Client: One phenylalanine, on a strand of my target, seems to sit at the heart of the binding site. The target is YqfC, a putative sporulation protein from Eubacteriales, and the sequence may be only one domain of it. The binder is a nanobody. Here are both chains, numbered sequentially from the first residue shown.

Target sequence: MNVPGDVLYGDVLVRLSGNREAIIENYKGILLYTPEEIAVACKKFTLRFCGEHMHIQYFSGSDMKVIGTIETITYVSNGDLCF
Starting nanobody: DVQLVESGGGLVQAGGSLRVSCAASGRTAGLKITGWFRQAPGKEREFVAAIILFNDGTYYADSVKGRFTISRDSAKNTVYLQMNSLKPEDTAVYYCAASHILLVDPSEWQGSMHYWGQGTQVTVSS

The two are predicted to dock like this:
């Protein structure tokens, strides 16, 4: 099926398994990565995962998996994070 | 800051091999990607290869797949590009680049690199 990606996959998708796993699809990149904070760039905003012992179990061009103890997920405006 | 120093460039016959190196120093913790880009005379700089530092995932431009291999030695903070079966079209200045951010789309990697080396010349004679 030849649907443009932005028509089909405009918004980020997050699938949570309890507070221990998150699968993130349709993201643009990783802006920050520590065991306590993972910031994921998306088209319209940044997803900020905060928790403990978090790490990226796999990372691919279409999805990634975060495992650990996830405490908060916050929507942050693009450009509000200092790097 | 991070400083990147390329080495290993030179003159080689078509069909030959060459390995270029990129040594990183300074605040290298938190770097997520190191890549190689090249610029031939009169052409725009283009992506060659990259390695994602937290999982060693590798990516290659179509023009070099199967001929070039990117690898790293984390103990030395050094990334290598082994270039085999070299062609005159591979003649370029090769630049090492690295970033604290990692974007999914490789077409955006050149524009998102925070640090660049000075470049090393690779010349492939026919």
């Amino acid at each position: 099926m030849n649907v443009p990606g932005d028509v089909l996959y405009g918004d980020v998708l997050v699938r949570l398994s309890g507070n221990r796993e998150a699968i993130i699809e349709n993201y643009k990149g990783i802006l920050l990565y520590t065991p306590e904070e993972i910031a994921v760039a998306c088209k319209k905003f940044t997803l900020r995962f905060c928790g403990e012992h978090m790490h990226i179990q796999y990372f691919s061009g279409s999805d990634m998996k975060v495992i650990g103890t996830i405490e908060t997920i916050t929507y942050v405006s693009n450009g509000d994070l200092c790097f | 800051d991070v400083q990147l120093v390329e080495s290993g460039g030179g003159l080689v016959q078509a069909g030959g091999s060459l390995r270029v190196s990129c040594a990183a120093s300074g605040r290298t913790a938190g770097l997520k990607i190191t890549g190689w880009f090249r610029q031939a005379p009169g052409k725009e700089r283009e992506f060659v290869a990259a390695i994602i530092l937290f999982n060693d995932g590798t990516y290659y431009a179509d023009s070099v797949k199967g001929r070039f291999t990117i690898s790293r030695d984390s103990a030395k903070n050094t990334v290598y590009l082994q270039m085999n079966s070299l062609k005159p079209e591979d003649t370029a200045v090769y630049y090492c680049a690295a970033s604290h951010i990692l974007l999914v789309d490789p077409s955006e990697w050149q524009g998102s690199m925070h640090y660049w080396g000075q470049g090393t010349q690779v010349t492939v004679s026919s």

What surrounds that phenylalanine?

Consultant: It is the target's F59, and four binder residues pack against it in the starting model: I52 and F54 in CDR2, L102 and V104 in CDR3. F54 also reaches the target's I30, Y33 and I56. The backbones of L102 and V104 hydrogen-bond to the backbones of the target's I30 and K28. K32 in CDR1 lies on the target's I30 and L32, and I101 in CDR3 on its L31. Both the structures and the outcomes we discuss are computed, not measured, so real binding remains unknown. "The reference" means the best design so far, at present the starting one.

Client: The first candidate carries two CDR3 mutations, I to V at position 101 and L to T at position 102. How would it fare against the reference?

Consultant: Likely worse, by prediction. I101 packs on the target's L31, while L102 covers F59 and makes the backbone bond to I30. The variant's own pose is too uncertain to show what replaces those contacts. Both new side chains are smaller, and threonine is more polar, which may suit this greasy surface less. The pair can't be separated, and the reference stays.

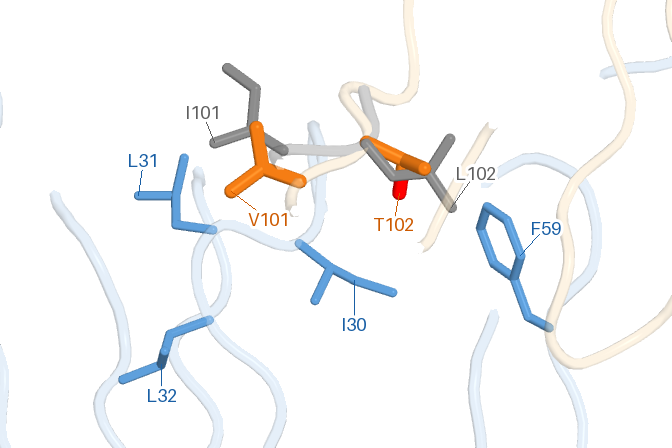
I to V at position 101 and L to T at position 102, with the old side chains gray, the new ones orange and the target's I30, L31, L32 and F59 blue. Each close-up shows one of several predicted models, with close polar atoms joined by dashes; only those that persist from model to model count as bonds in the text.

Client: Next, L to W at position 103, also in CDR3. Does it make the association less stable?

Consultant: No, the association is predicted to become more stable. L103 only grazes the target's K28 and G29. W103 packs firmly on both and adds A41, probably because its broad aromatic ring covers more surface. This mutation is carried forward, so the reference now has W103.

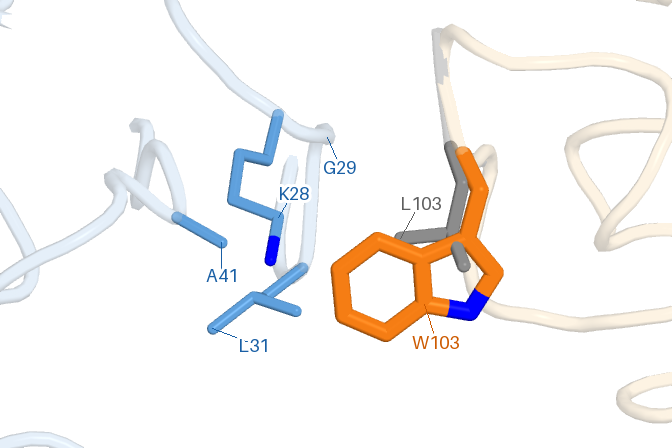
L to W at position 103, beside the target's K28, G29, L31 and A41.

Client: On that background, take L to R at position 102 with W to V at position 103. Does the candidate retain, exceed or fall short of the reference's binding?

Consultant: It is predicted to fall far short. The reference has L102 on F59 and W103 across K28, G29 and A41, but the variant's model is too unsure to give reliable contacts. One plausible problem is arginine's positive charge in a mostly nonpolar patch that also holds the target's K28. The loss of the tryptophan may matter too, and the two effects are not isolated. The reference is unchanged.

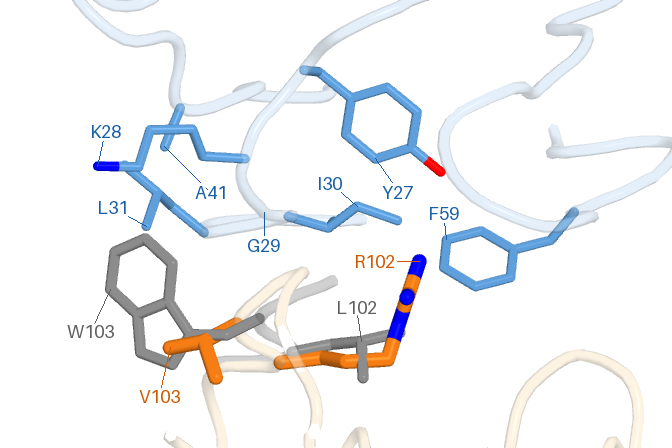
L to R at position 102 and W to V at position 103, laid onto the earlier design's pose, near the target's Y27, K28, G29, I30, L31, A41 and F59.

Client: Suppose I claim that I to L at position 101 plus L to F at position 102 gives a better binder. Agree?

Consultant: Disagree; it is predicted to bind far worse. Both replacements are still hydrophobic, so greasiness alone is evidently not enough. Shape may matter where I101 meets the target's L31 and L102 meets F59, but with no trustworthy pose for the variant, the contacts can't confirm it. We keep the reference.

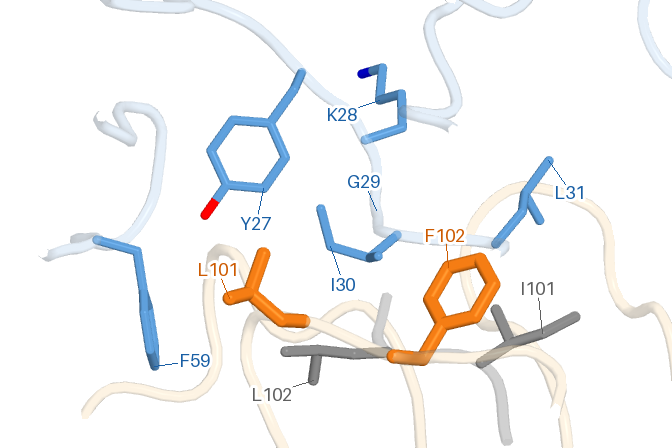
I to L at position 101 and L to F at position 102, with the target's Y27, K28, G29, I30, L31 and F59.

Client: Moving to CDR2, what happens to binding with I to T at position 52?

Consultant: It likely goes down, and by a lot. In the current reference, I52 makes only light contact with F59, yet this single change is predicted to be costly. Threonine is more polar than isoleucine, which may make it a poorer neighbor for an aromatic ring. The new pose is unclear, so that remains an inference, and the mutation is dropped.

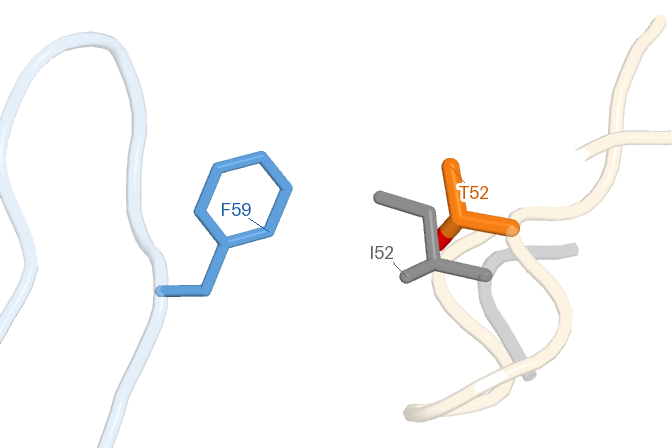
I to T at position 52, facing the target's F59.

Client: And N to I at position 55, in the same loop?

Consultant: Likely worse than the reference in the predictions. N55 brushes F59; I55 has no lasting contact with the target, and neighboring F54 loses its packing on F59. The extra hydrophobic side chain finds nothing to cover, and the disturbance to F54 may be the real cost. N55 stays.

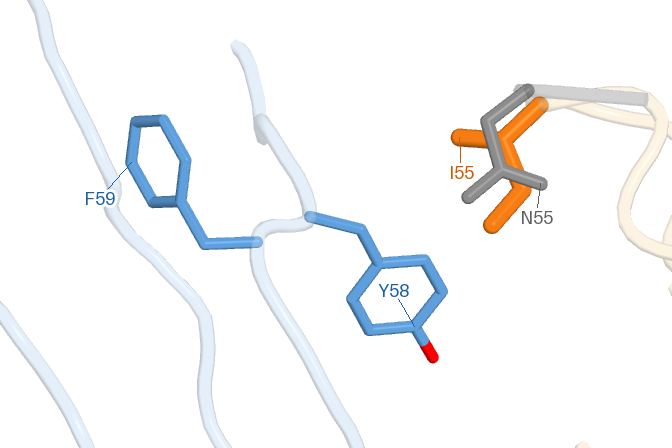
N to I at position 55, near the target's Y58 and F59.

Client: Consider F to Q at position 54 together with N to Y at position 55. Is the association less stable?

Consultant: Yes, much less stable by prediction. F54 is the widest CDR2 contact, spanning the target's I30, Y33, I56 and F59. Glutamine is polar and has no aromatic ring, so it probably can't replace that packing. The modelled pose is unreliable, though, and Y55 may contribute to the drop. Neither mutation is kept.

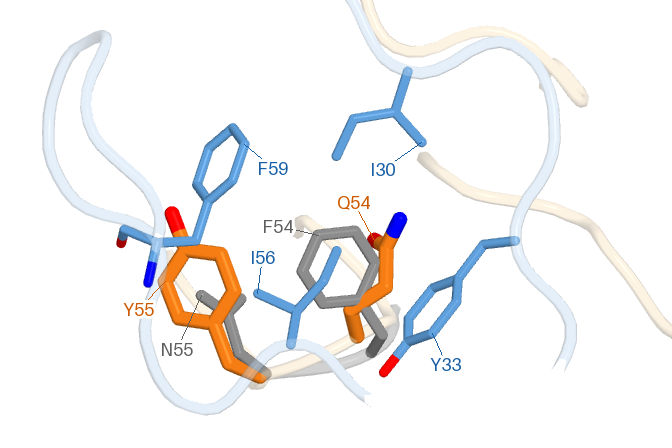
F to Q at position 54 and N to Y at position 55, laid onto the earlier design's pose, with the target's I30, Y33, I56 and F59.

Client: Now K to L at position 32 in CDR1, with G to S at position 57 in CDR2. Retains, exceeds or falls short?

Consultant: It exceeds the reference by a wide margin in the predictions. K32 packs on the target's I30 and L32; L32 of the binder packs on the target's I30 and Y33. An uncharged, greasy side chain probably suits that surface better than lysine. Position 57 has no steady target contact before or after, but its share was not tested separately. Both mutations join W103 in the new reference.

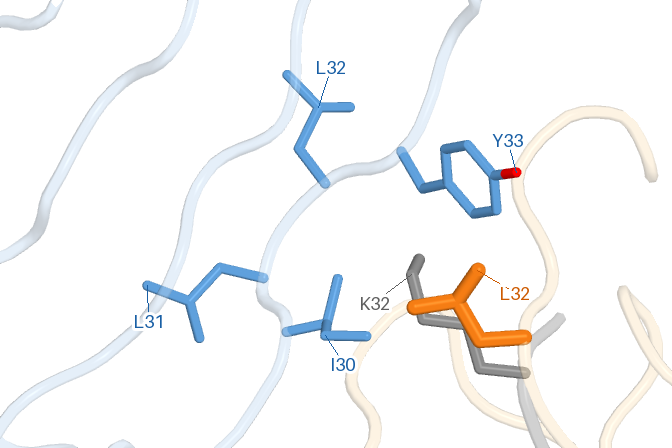
K to L at position 32, close to the target's I30, L31, L32 and Y33.

Client: Claim: W to G at position 103 improves on this reference. Agree or disagree?

Consultant: Disagree; the prediction is worse binding. W103 packs on K28, G29 and A41, whereas G103 makes only glancing contact with K28, G29, F59 and F83 of the target. V104 gains packing on F59, but that doesn't make up the difference. Glycine has no side chain to cover the surface, the likely reason for the loss. W103 remains.

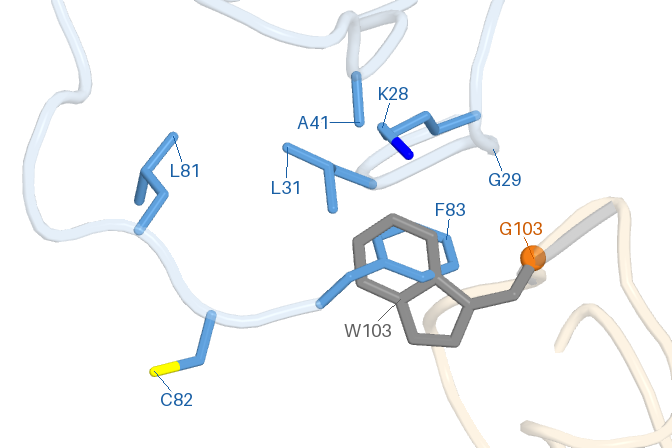
W to G at position 103, with the target's K28, G29, L31, A41, L81, C82 and F83.

Client: What happens to binding with L to F at position 102 and E to L at position 108, both in CDR3?

Consultant: It is expected to go down. F102 keeps the backbone hydrogen bond to I30 and packs on I30 and Y27, but gives up F59. V104 also trades the target's G61 for S62. Losing cover on F59 may be what hurts. Position 108 has no steady contact in either version, though its effect is not isolated. The reference holds.

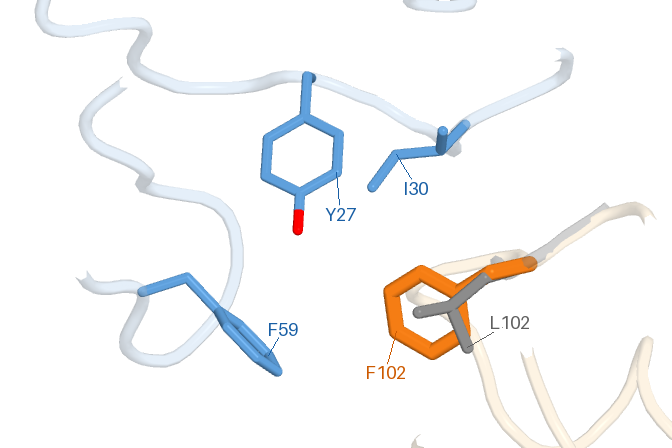
L to F at position 102, near the target's Y27, I30 and F59.

Client: How would L to P at position 102 with E to Q at position 108 fare?

Consultant: Likely far worse than the reference, as modelled. L102 combines packing on F59 with a backbone bond to I30. Proline's ring restricts the backbone, which could disturb that arrangement. The model offers no dependable pose to check this, and Q108 came along with it. Both are left out.

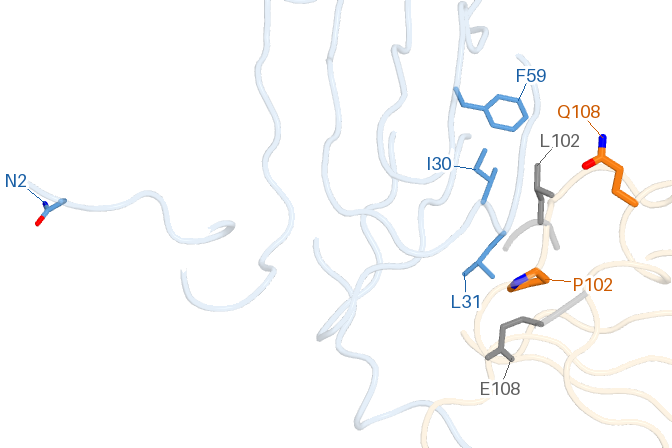
L to P at position 102 and E to Q at position 108, with the target's N2, I30, L31 and F59.

Client: The same proline at position 102, now with N to R at position 55. Less stable?

Consultant: Yes, the association is predicted to be much less stable. Proline again replaces the leucine that bonds to I30 and covers F59, so the same backbone restriction may be at work. R55 replaces an asparagine that only skims F59, and its part is unknown. Again the pose can't be trusted, and the reference stands.

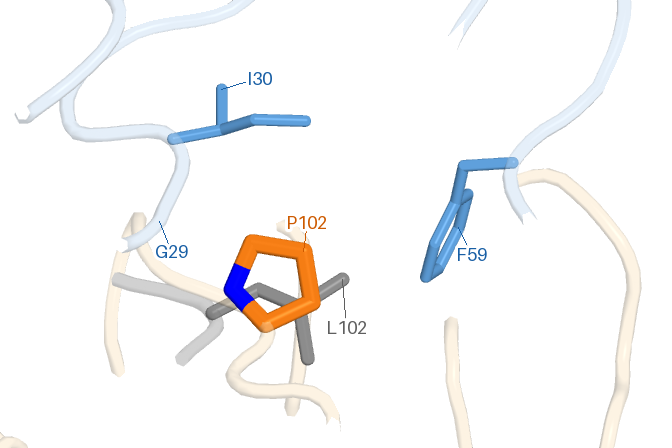
L to P at position 102, beside the target's G29, I30 and F59.

Client: S to R at position 107, in CDR3, on its own. Does it retain, exceed or fall short of the reference?

Consultant: It retains the reference's predicted binding, more or less. Neither S107 nor R107 holds a steady contact with the target, which probably explains why even a large, charged side chain changes little. With no gain, the mutation isn't adopted.

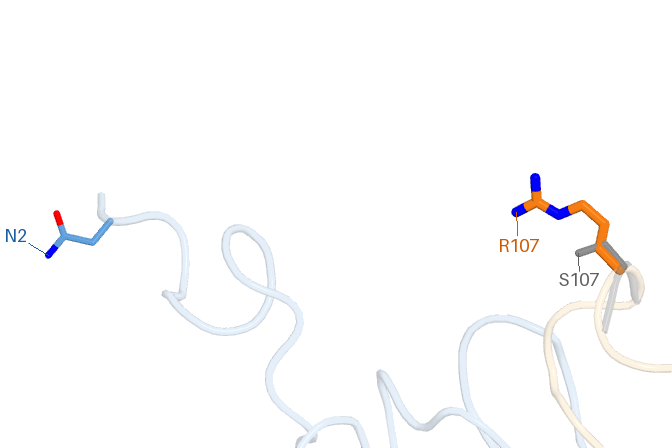
S to R at position 107, with the target's N2.

Client: Claim: F to S at position 54 alone makes a better binder. Agree?

Consultant: Disagree; it is predicted to bind far worse. F54 packs on I30, Y33, I56 and F59, while S54 just grazes F59. A small polar side chain can't fill the space of an aromatic ring, a likely cause of the drop. Here position 54 is tested by itself, and F54 stays.

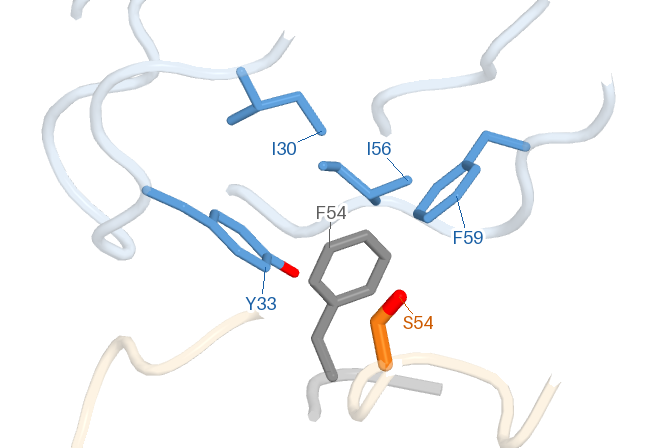
F to S at position 54, among the target's I30, Y33, I56 and F59.

Client: What about I to E at position 52 with S to E at position 107?

Consultant: Binding likely goes down. E52 still packs on F59, as I52 does, so the contacts alone don't explain the result. A negative charge against an aromatic ring may be unfavorable. Position 107 again has no steady contact, but the second glutamate can't be ruled out as a contributor. Neither is carried forward.

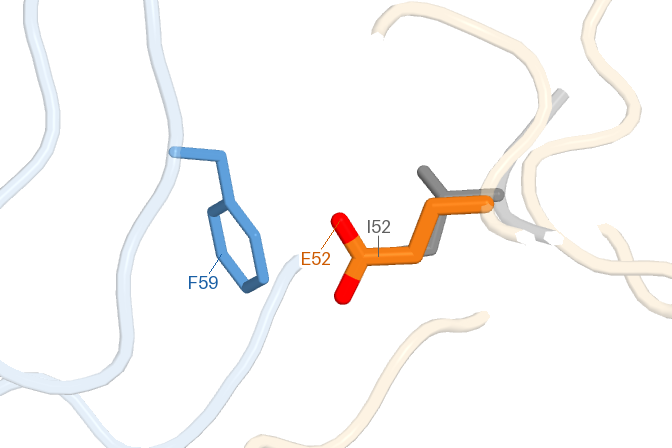
I to E at position 52, against the target's F59.

Client: How would L to Y at position 32 plus I to V at position 101 compare?

Consultant: Likely far worse than the reference, by prediction. The side chain of Y32 hydrogen-bonds to the backbone of the target's Y33 and packs on the target's L32 and Y33, but contact with I30 is gone. V101 still packs on L31. Elsewhere, I52 loses F59 and W103 loses G29. The new hydrogen bond apparently doesn't repay those losses, and the two mutations can't be judged separately. The reference is unchanged.

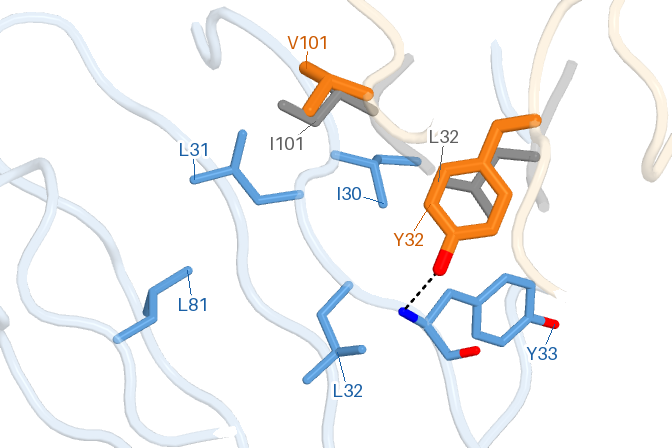
L to Y at position 32 and I to V at position 101, with the target's I30, L31, L32, Y33 and L81.

Client: I to N at position 52, alone. Is the association less stable?

Consultant: Yes, much less stable in the predictions. I52 packs on F59, and N52 has no steady contact with the target. Asparagine's polarity probably makes it a poor partner for the phenylalanine. I52 is kept.

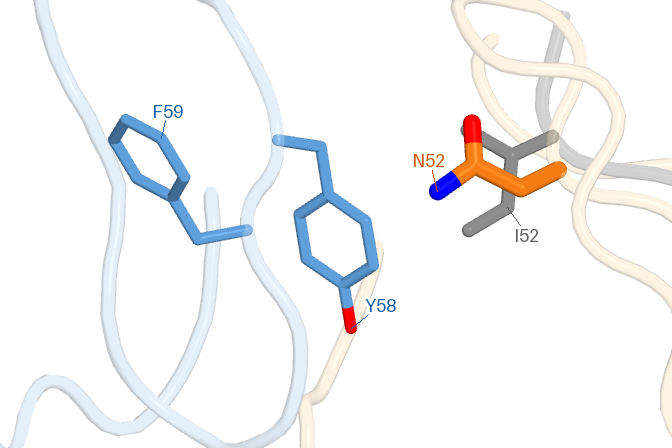
I to N at position 52, near the target's Y58 and F59.

Client: Then I to Y at position 101, also alone?

Consultant: It exceeds the reference in predicted binding. Y101 packs on the target's L31 just as I101 does, and neighboring L102 gains packing on I30. The larger aromatic side chain may help settle the loop there, though the contacts show only that modest change. Y101 enters the reference, alongside L32, S57 and W103.

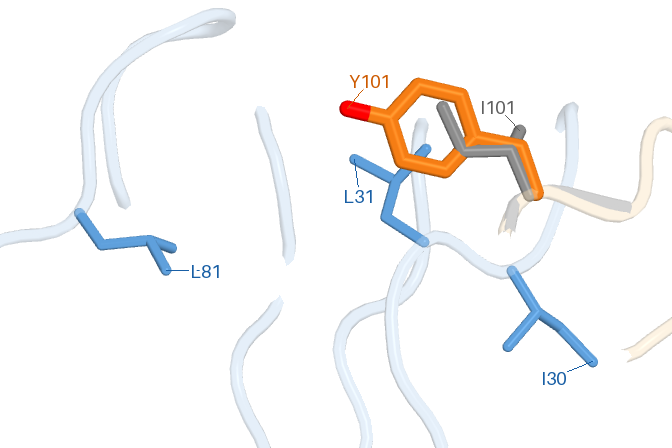
I to Y at position 101, with the target's I30, L31 and L81.

Client: Last, L to P at position 32 with L to I at position 102. Claim: it beats the reference. Agree?

Consultant: Disagree; it is predicted to be far worse. P32 has no steady contact, where L32 packs on I30 and Y33. I102 keeps its backbone bond to I30 and its packing on F59, but loses the packing on I30. The missing CDR1 contact is a likely factor, though the two mutations are not separated. Neither is adopted.

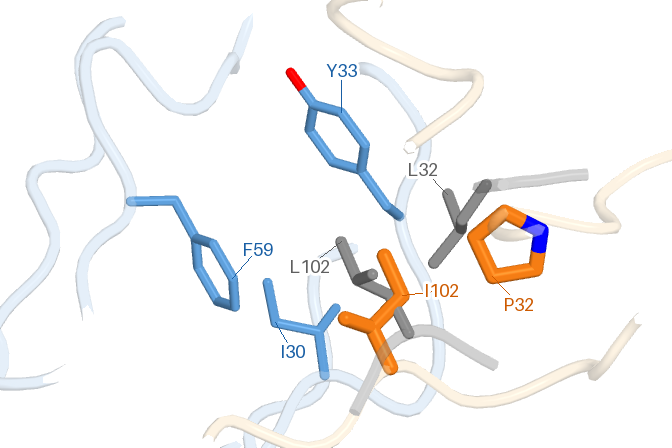
L to P at position 32 and L to I at position 102, with the target's I30, Y33 and F59.

Client: So which design ends up best?

Consultant: The one with K to L at position 32, G to S at 57, I to Y at 101 and L to W at 103. It is predicted to bind far better than the starting nanobody, with a confidently modelled interface.

Final nanobody: DVQLVESGGGLVQAGGSLRVSCAASGRTAGLLITGWFRQAPGKEREFVAAIILFNDSTYYADSVKGRFTISRDSAKNTVYLQMNSLKPEDTAVYYCAASHYLWVDPSEWQGSMHYWGQGTQVTVSS

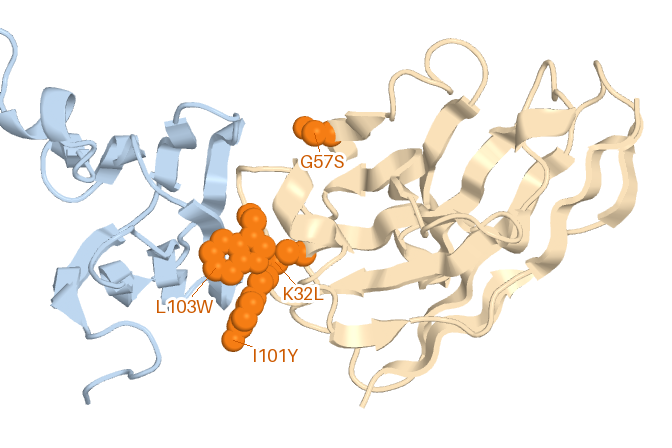
The whole complex, with the target pale blue, the binder pale orange and the side chains that differ from the start shown as orange spheres.

Client: What does this target want from a binder?

Consultant: The predictions favor a mostly hydrophobic surface built around the target's F59 and I30. In CDR2, keep F54: serine alone is costly, and glutamine fails in company with Y55. Keep isoleucine at 52, since threonine and asparagine each do badly alone, and glutamate does no better in a pair. N55 is best left as it is; isoleucine there is worse, while tyrosine and arginine were seen only in losing pairs.

In CDR3, position 103 wants a broad aromatic. Tryptophan improves on leucine, and cutting it to glycine loses ground. Tyrosine is favored at 101, over the target's L31. Leucine looks best at 102, where it pairs packing with a backbone bond to I30, but every alternative there came with a second mutation, so that lesson is tentative. V104 was never varied; its contacts with Y27, K28 and G61 are a reason to keep it.

In CDR1, leucine at 32 is the favored choice over I30 and Y33, though it arrived with S57, and tyrosine and proline were tried only in pairs. Position 107 sits off the interface and tolerates arginine. Above all, avoid putting polar, charged or very small side chains where the binder covers F59 and its neighbors, and don't expect one new hydrogen bond to make up for lost packing.